Researcher: The target is the ribosomal subunit interface protein from Borreliaceae: MEPKIQTVNYSLNENEKNFILKKLEKFDTHIKKHIDNLKITIKKEHELFKLDAHIHFNWGKIIHIREDGKILLNLIDSAIARLYKTATKEKEKKNNK

The starting antibody Fv is: VH: QVQLVQSGAEVKKPGASVKVSCKAFGYTFTSYYMHWVRQAPGQGLEWVGWIDPDDGDTRYAQKFQGRVTMTRDTSISTAYMELSRLRSDDTAVYYCARPILGKDKYTVSWGQGTMVTVSS VL: DIQMTQSPSSVSASVGDRVTIACQASQYVDINLNWYQQRPGKAPQLLIYAASFLASGVPSRFSGSGSGTDFTLTINSLQPEDFATYYCQQIDVGPLTFGGGTKLEIK

This is the structural model for those sequences.
Amino acid sequence: MEPKIQTVNYSLNENEKNFILKKLEKFDTHIKKHIDNLKITIKKEHELFKLDAHIHFNWGKIIHIREDGKILLNLIDSAIARLYKTATKEKEKKNNK
Amino acid sequence: QVQLVQSGAEVKKPGASVKVSCKAFGYTFTSYYMHWVRQAPGQGLEWVGWIDPDDGDTRYAQKFQGRVTMTRDTSISTAYMELSRLRSDDTAVYYCARPILGKDKYTVSWGQGTMVTVSS
Amino acid sequence: DIQMTQSPSSVSASVGDRVTIACQASQYVDINLNWYQQRPGKAPQLLIYAASFLASGVPSRFSGSGSGTDFTLTINSLQPEDFATYYCQQIDVGPLTFGGGTKLEIK
């Protein structure tokens, strides 16, 4: 699975892009097998970064995470950690009978 | 491109079983869950359950638990729903459905439906 | 199971009208709600996903709003082809229950 990464009013350097990819690669394989599509949008407005992430799961559910912050790498770290936690919770809900 | 083709209409007596098939075209069958939804004549939609075609994991609505079995055959890209101990109120159109990711937007593909009539 | 209650069960309206359909969940479902349109004799089609996002190919006169337990589908400037039955469905936790439907009849 390869994420679609978009930016608005900002260009990611290679270190920033690789930071995102490394974080996403550490997702549990049981979570990753259920991801149909992952999109991340990073927008800079003045001194603030805004991150928007969508996951489309192969059972039909969609999750949407939105965060902001002044330091991009801290924002990426926090948002992806929250994205993973949310994805894990949704997988558990899917499996509960 | 994505297409779900279901088996033909069935007429059954109370107490019998029915097995409806849904053959998938135009995508990797094991990559997406298959949902089953039914609709009695003149009535609303009712979720029956789903199956993950990759590992066969299933979930059923409570009212069907114990009477429904969902399976698949990955070699022919086909999902099945079997409903046992049929009653007249099981008379319905049974649909298979799966999510489709569009380039910018999302949708759902549906089979054409299979009418199952249960009568004495 | 999460119960989904739609209102009204039917509505008559004229071409050009604004129509609003409500859907209420018995438990918190966040934004995990889909809306479907079903024309007579046809399989349902997805209109709205995640409470407010338009599905592929859906005209912009359709919109959805809400979160938690209360959701609304709005059709602005009703067209003749909008004659159909509309269903909500929660997709937060299985079983993925549908509302009872709202039949839209054009006057």

Modeller: The structures are computed, so every binding effect is a prediction rather than a measurement.

Researcher: Numbering each chain sequentially, with H: and L: marking the heavy and light chains and target residues unprefixed, what does H:W50L + H:R59L do?

Modeller: The predicted effect is strongly negative. H:W50 originally lies against W59 and K94, while H:R59 touches K97 and hydrogen-bonds to the K94 and N96 backbone. Leucines offer neither a broad ring nor side-chain donors, but the variant has no reliable pose to show which loss matters.

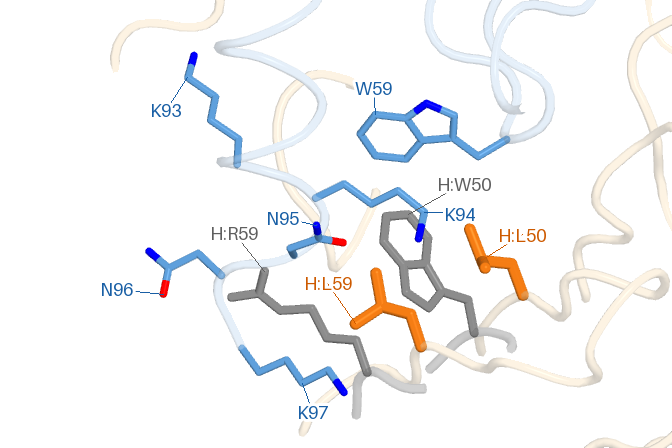
H:W50L + H:R59L near W59, K94 and N96, with old side chains gray, new ones orange and target residues blue. Throughout, dashed lines are the polar contacts of just the one model drawn; the discussion ignores those that don't recur across predictions.

Researcher: And H:S31L + H:Y33S?

Modeller: The modelled interface deteriorates sharply, leaving the placement uncertain. Both original residues make backbone hydrogen bonds with N58, and H:Y33 also nestles against H34, W59 and K94. Losing that ring is a plausible cause, though the edits are not separated.

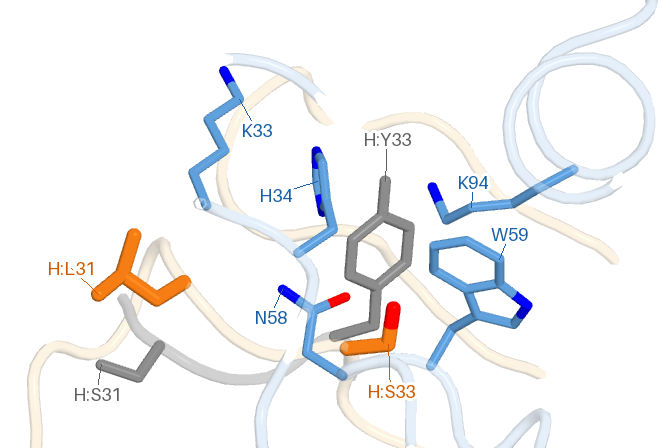
H:S31L + H:Y33S beside H34, N58, W59 and K94.

Researcher: What about H:H35W + L:I91W?

Modeller: This has a large negative predicted effect. H:H35 hydrogen-bonds to the W59 backbone, and L:I91 rests against K61. Tryptophans may crowd this stretch, although no dependable pose confirms it.

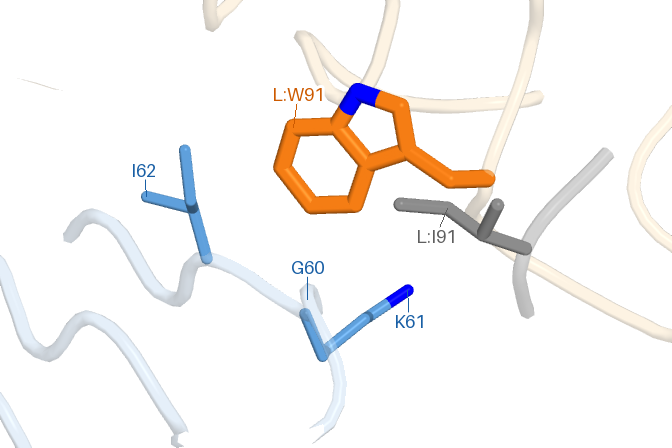
L:I91W beside G60, K61 and I62.

Researcher: How does H:Y33G + L:Y49V fare?

Modeller: The modelled interface deteriorates greatly, with no trustworthy arrangement. The pair removes both the H:Y33 ring and a framework ring lying against I62, so either could be responsible.

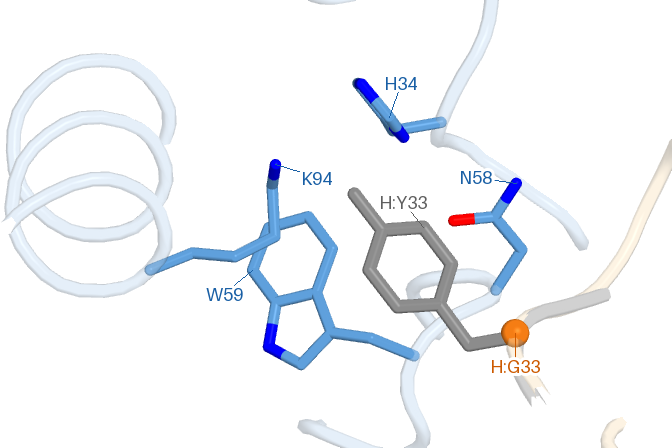
H:Y33G, overlaid on the earlier design's pose, near H34, N58, W59 and K94.

Researcher: What happens with L:N32Q + L:I91M?

Modeller: The modelled interface improves, and this becomes the incumbent. L:Q32 keeps the K61 contact and adds a hydrogen bond to the I62 backbone, while L:M91 only grazes G60 and K61. Glutamine's extra reach may explain the gain, but methionine could contribute.

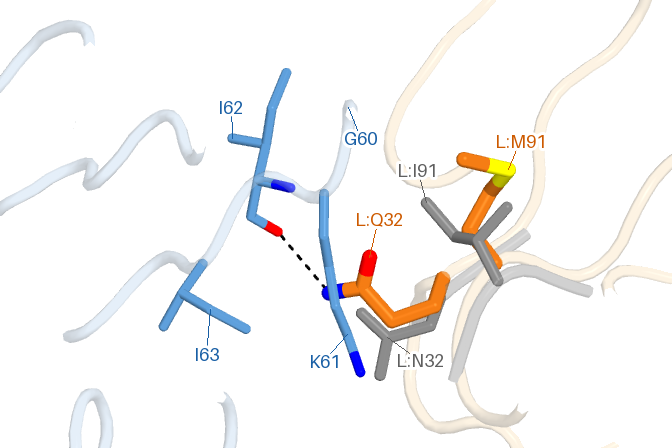
L:N32Q + L:I91M along G60, K61 and I62.

Researcher: And L:Q32N + L:M91T?

Modeller: The predicted effect is strongly negative. The shorter asparagine loses the I62 backbone bond, and threonine only brushes K61. That fits a need for reach here, without isolating either position.

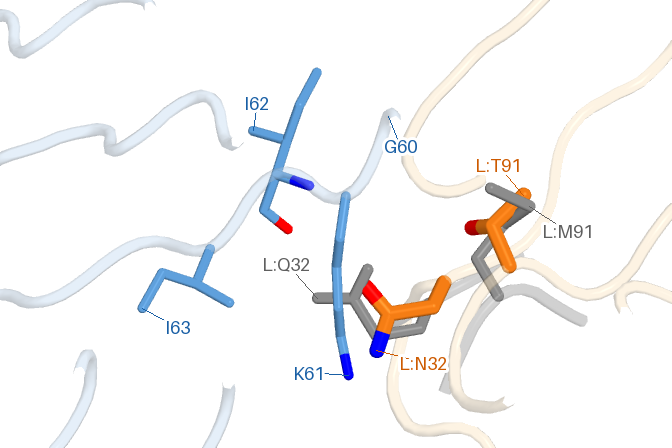
L:Q32N + L:M91T along G60, K61 and I62.

Researcher: What does H:I100G do in CDR-H3?

Modeller: Its predicted effect is positive, and it joins the incumbent. Isoleucine has no persistent target contact, and glycine merely skims D36. Elsewhere, L:Y49 gains packing against H56 and L:M91 against G60, while H:Y32 loses it with N58 and H:L101 with H56. The benefit may be indirect, through the loop settling differently.

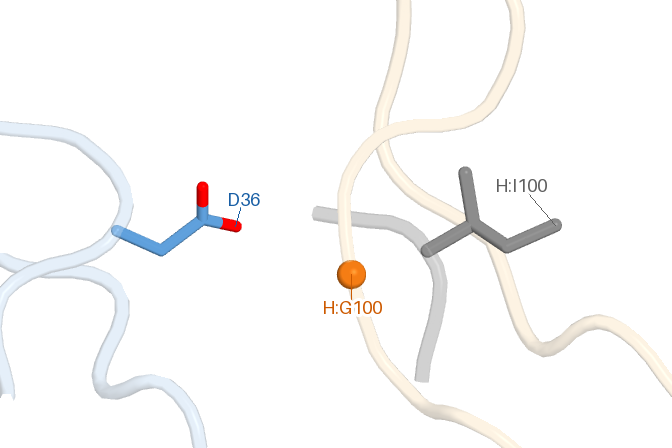
H:I100G near D36.

Researcher: And H:G100K at the same position?

Modeller: The modelled interface is about as good, so the incumbent keeps glycine. Lysine also just skims D36, while H:L101 gains contact with N37 and H:D104 a salt bridge to K4. Small size alone therefore cannot explain glycine's advantage. Perhaps isoleucine's branching near the backbone suits this loop poorly.

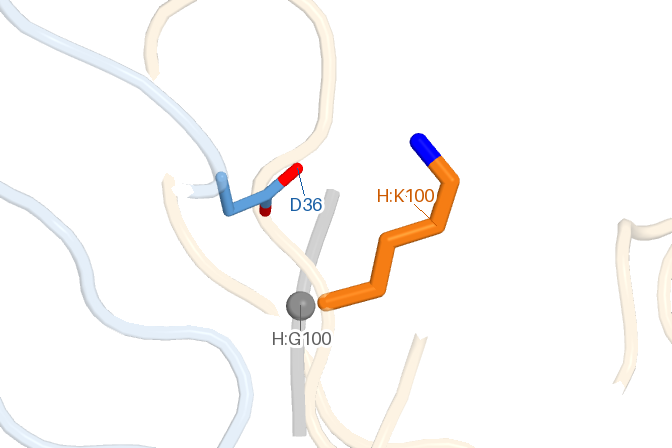
H:G100K near D36.

Researcher: What comes of H:D52K + L:M91L?

Modeller: The modelled interface deteriorates severely, and the binder cannot be placed reliably. In the incumbent, H:D52 joins H:D54 and H:D55 in salt bridges to K33, and L:M91 lies against G60. Charge reversal probably repels K33, though leucine's share is unknown.

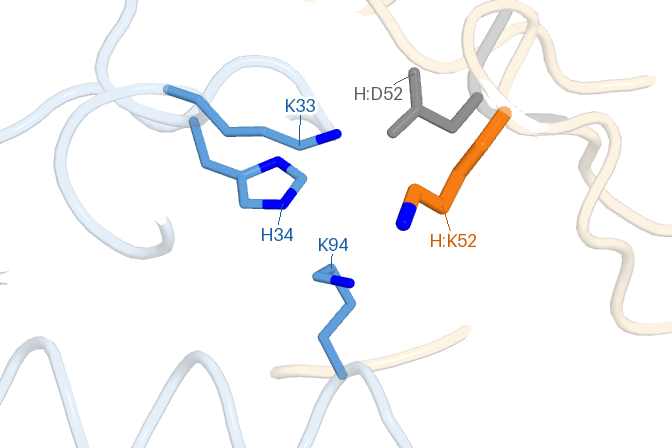
H:D52K, overlaid on the earlier design's pose, near K33, H34 and K94.

Researcher: What about H:W50V alone?

Modeller: The predicted effect is strongly negative, with no convincing pose. Valine is presumably too short to replace the indole ring against W59 and K94.

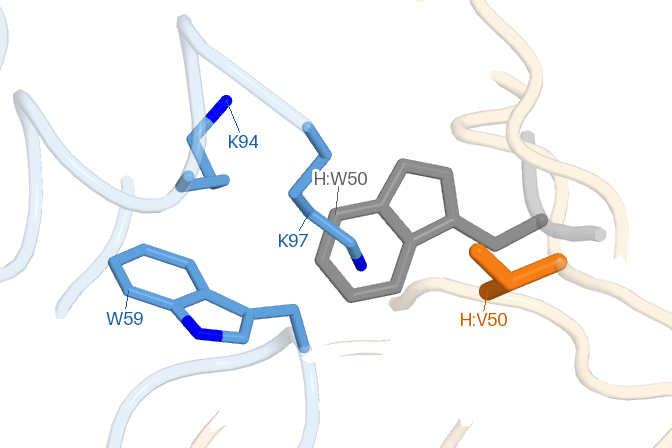
H:W50V near W59, K94 and K97.

Researcher: And H:W50M?

Modeller: Here the predicted effect is negative, though less severe. Methionine loses the K94 packing and hardly reaches W59, while H:R59 now touches N95 and sits near the like-charged K94. A long, flexible side chain seems to replace tryptophan only partly.

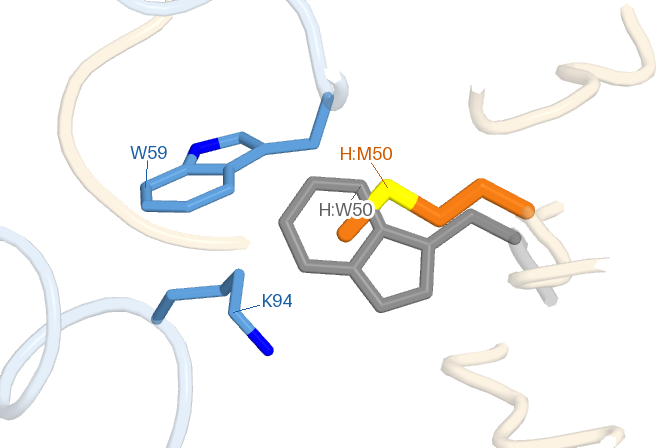
H:W50M near W59 and K94.

Researcher: How does the round with H:Y106Q + L:F53Y go?

Modeller: The modelled interface improves, and both edits enter the incumbent. H:Q106 stays against I62, trading tyrosine's H56 packing and G60 backbone bond for a hydrogen bond to H56. Where phenylalanine only grazes H54 and H64, L:Y53 hydrogen-bonds to both and rests against H54. H:P99 and H:L101 also gain packing. Polar groups plausibly suit these histidines, but neither edit earns the credit alone.

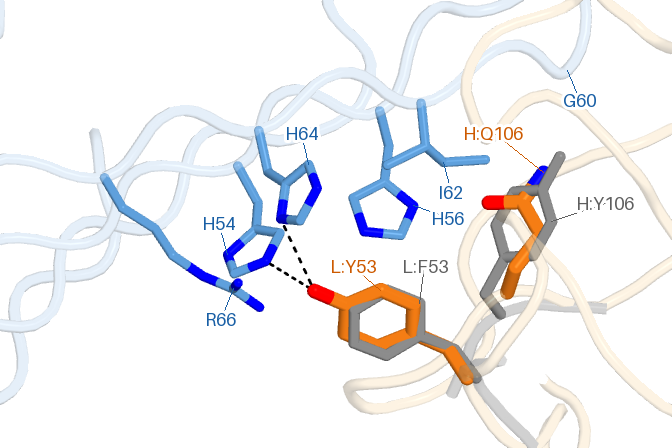
H:Y106Q + L:F53Y beside H54, H56, I62 and H64.

Researcher: What does L:D92L do?

Modeller: It has a large negative predicted effect. The backbone bond to K61 survives, but the salt bridges to K61 and K93 vanish, as does the bond from L:Y53 to H64. Pairing with those lysines apparently outweighs aspartate's proximity to the acidic E90.

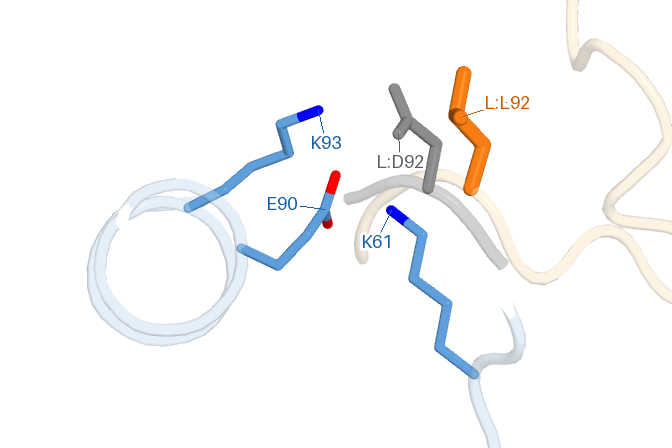
L:D92L among K61, E90 and K93.

Researcher: And H:R59E + H:P99I?

Modeller: The modelled interface deteriorates sharply, without a credible pose. Glutamate cannot donate arginine's hydrogen bonds to the K94 and N96 backbone, despite the appeal of an acid near lysines. Replacing H:P99 may also disturb its fit against W59 and G60, so the cause remains unresolved.

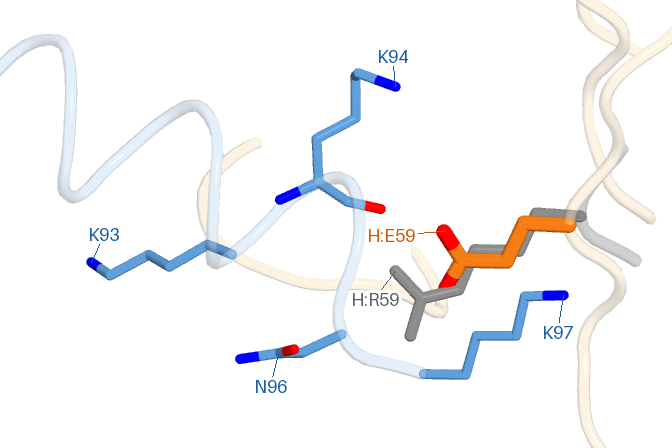
H:R59E near K93, K94, N96 and K97.

Researcher: What about H:Y32F + L:D92S?

Modeller: The predicted effect is strongly negative. Phenylalanine lies against D36 and N58 but loses tyrosine's hydrogen bond to D36. Serine keeps the K61 backbone bond without the salt bridges, and H:Q106 loses its H56 bond. Given L:D92L, the missing charge is a likely contributor.

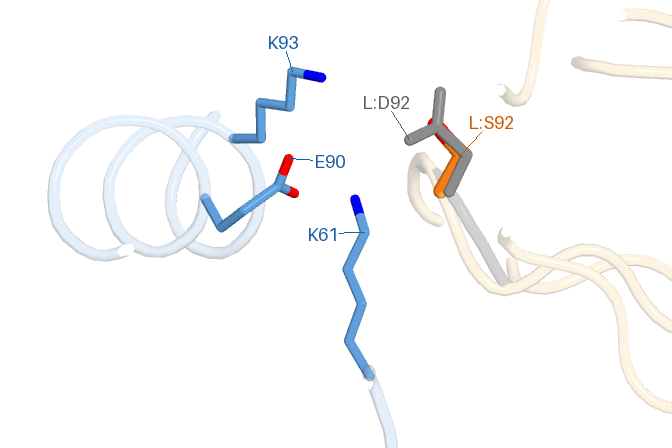
L:D92S among K61, E90 and K93.

Researcher: How does L:Y53L + L:D92E compare?

Modeller: The predicted effect is roughly neutral, and the incumbent stays. Glutamate preserves the backbone bond and the salt bridges to K61 and K93, supporting the case for an acid. Leucine gives up the H54 and H64 contacts, so either those are dispensable or glutamate compensates.

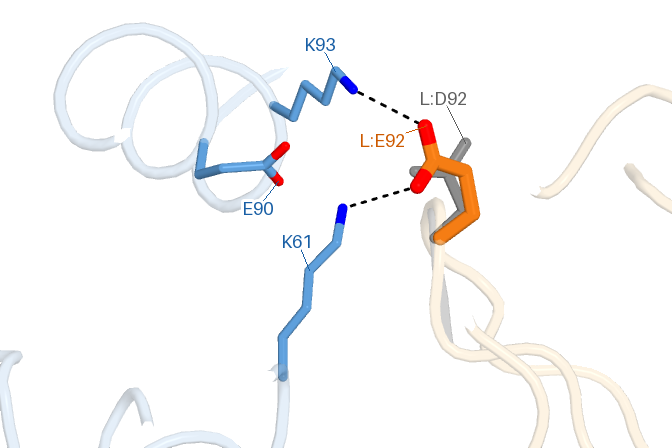
L:D92E among K61, E90 and K93.

Researcher: And H:Y33K?

Modeller: The modelled interface deteriorates greatly. Lysine hydrogen-bonds to H34 and N58 and still touches W59, but tyrosine's packing against H34, N58 and K94 disappears, along with its K94 bond. H:W50 also loses its packing against W59. New hydrogen bonds seem a poor substitute for the ring.

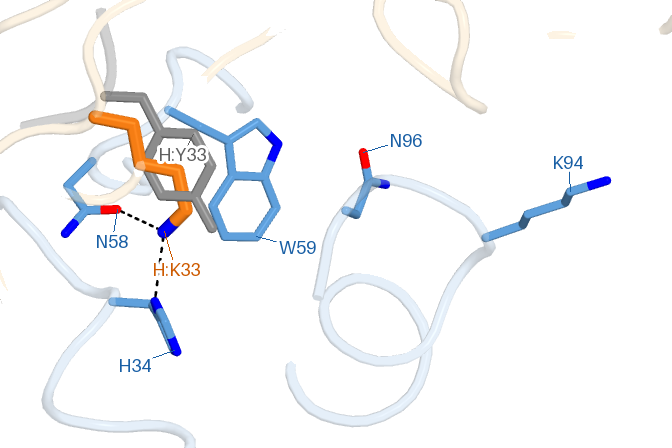
H:Y33K beside H34, N58, W59 and K94.

Researcher: Which design ranks highest overall?

Modeller: The incumbent, carrying H:I100G + H:Y106Q + L:N32Q + L:F53Y + L:I91M, has a confidently modelled interface that improves greatly on the start. Its sequence is: VH: QVQLVQSGAEVKKPGASVKVSCKAFGYTFTSYYMHWVRQAPGQGLEWVGWIDPDDGDTRYAQKFQGRVTMTRDTSISTAYMELSRLRSDDTAVYYCARPGLGKDKQTVSWGQGTMVTVSS VL: DIQMTQSPSSVSASVGDRVTIACQASQYVDIQLNWYQQRPGKAPQLLIYAASYLASGVPSRFSGSGSGTDFTLTINSLQPEDFATYYCQQMDVGPLTFGGGTKLEIK

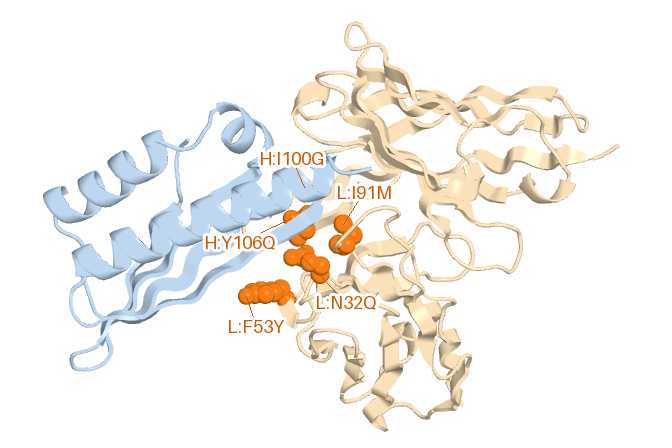
The whole final complex, with the target pale blue, the binder pale orange and side chains differing from the start as orange spheres.

Researcher: What does this target want from a binder?

Modeller: The predictions favor large aromatics, H:Y33 and H:W50, against W59 and K94, and an acid at L:92 to pair with K61 and K93. Single edits support these most directly. Paired edits suggest keeping H:D52 in the acidic cluster at K33, H:P99 against W59 and G60, and the bonds to the target backbone from H:H35, H:R59 and L:Q32.

Along the histidine-bearing strands, the models favor H:Q106 and L:Y53 together, although the tyrosine may be replaceable. H:100 accepts glycine or lysine, with isoleucine less suitable. The predictions argue against shrinking the key aromatics, trading the H:Y33 ring for lysine, or neutralizing L:92. Less certainly, they discourage a positive charge facing K33 and tryptophans placed together at H:35 and L:91.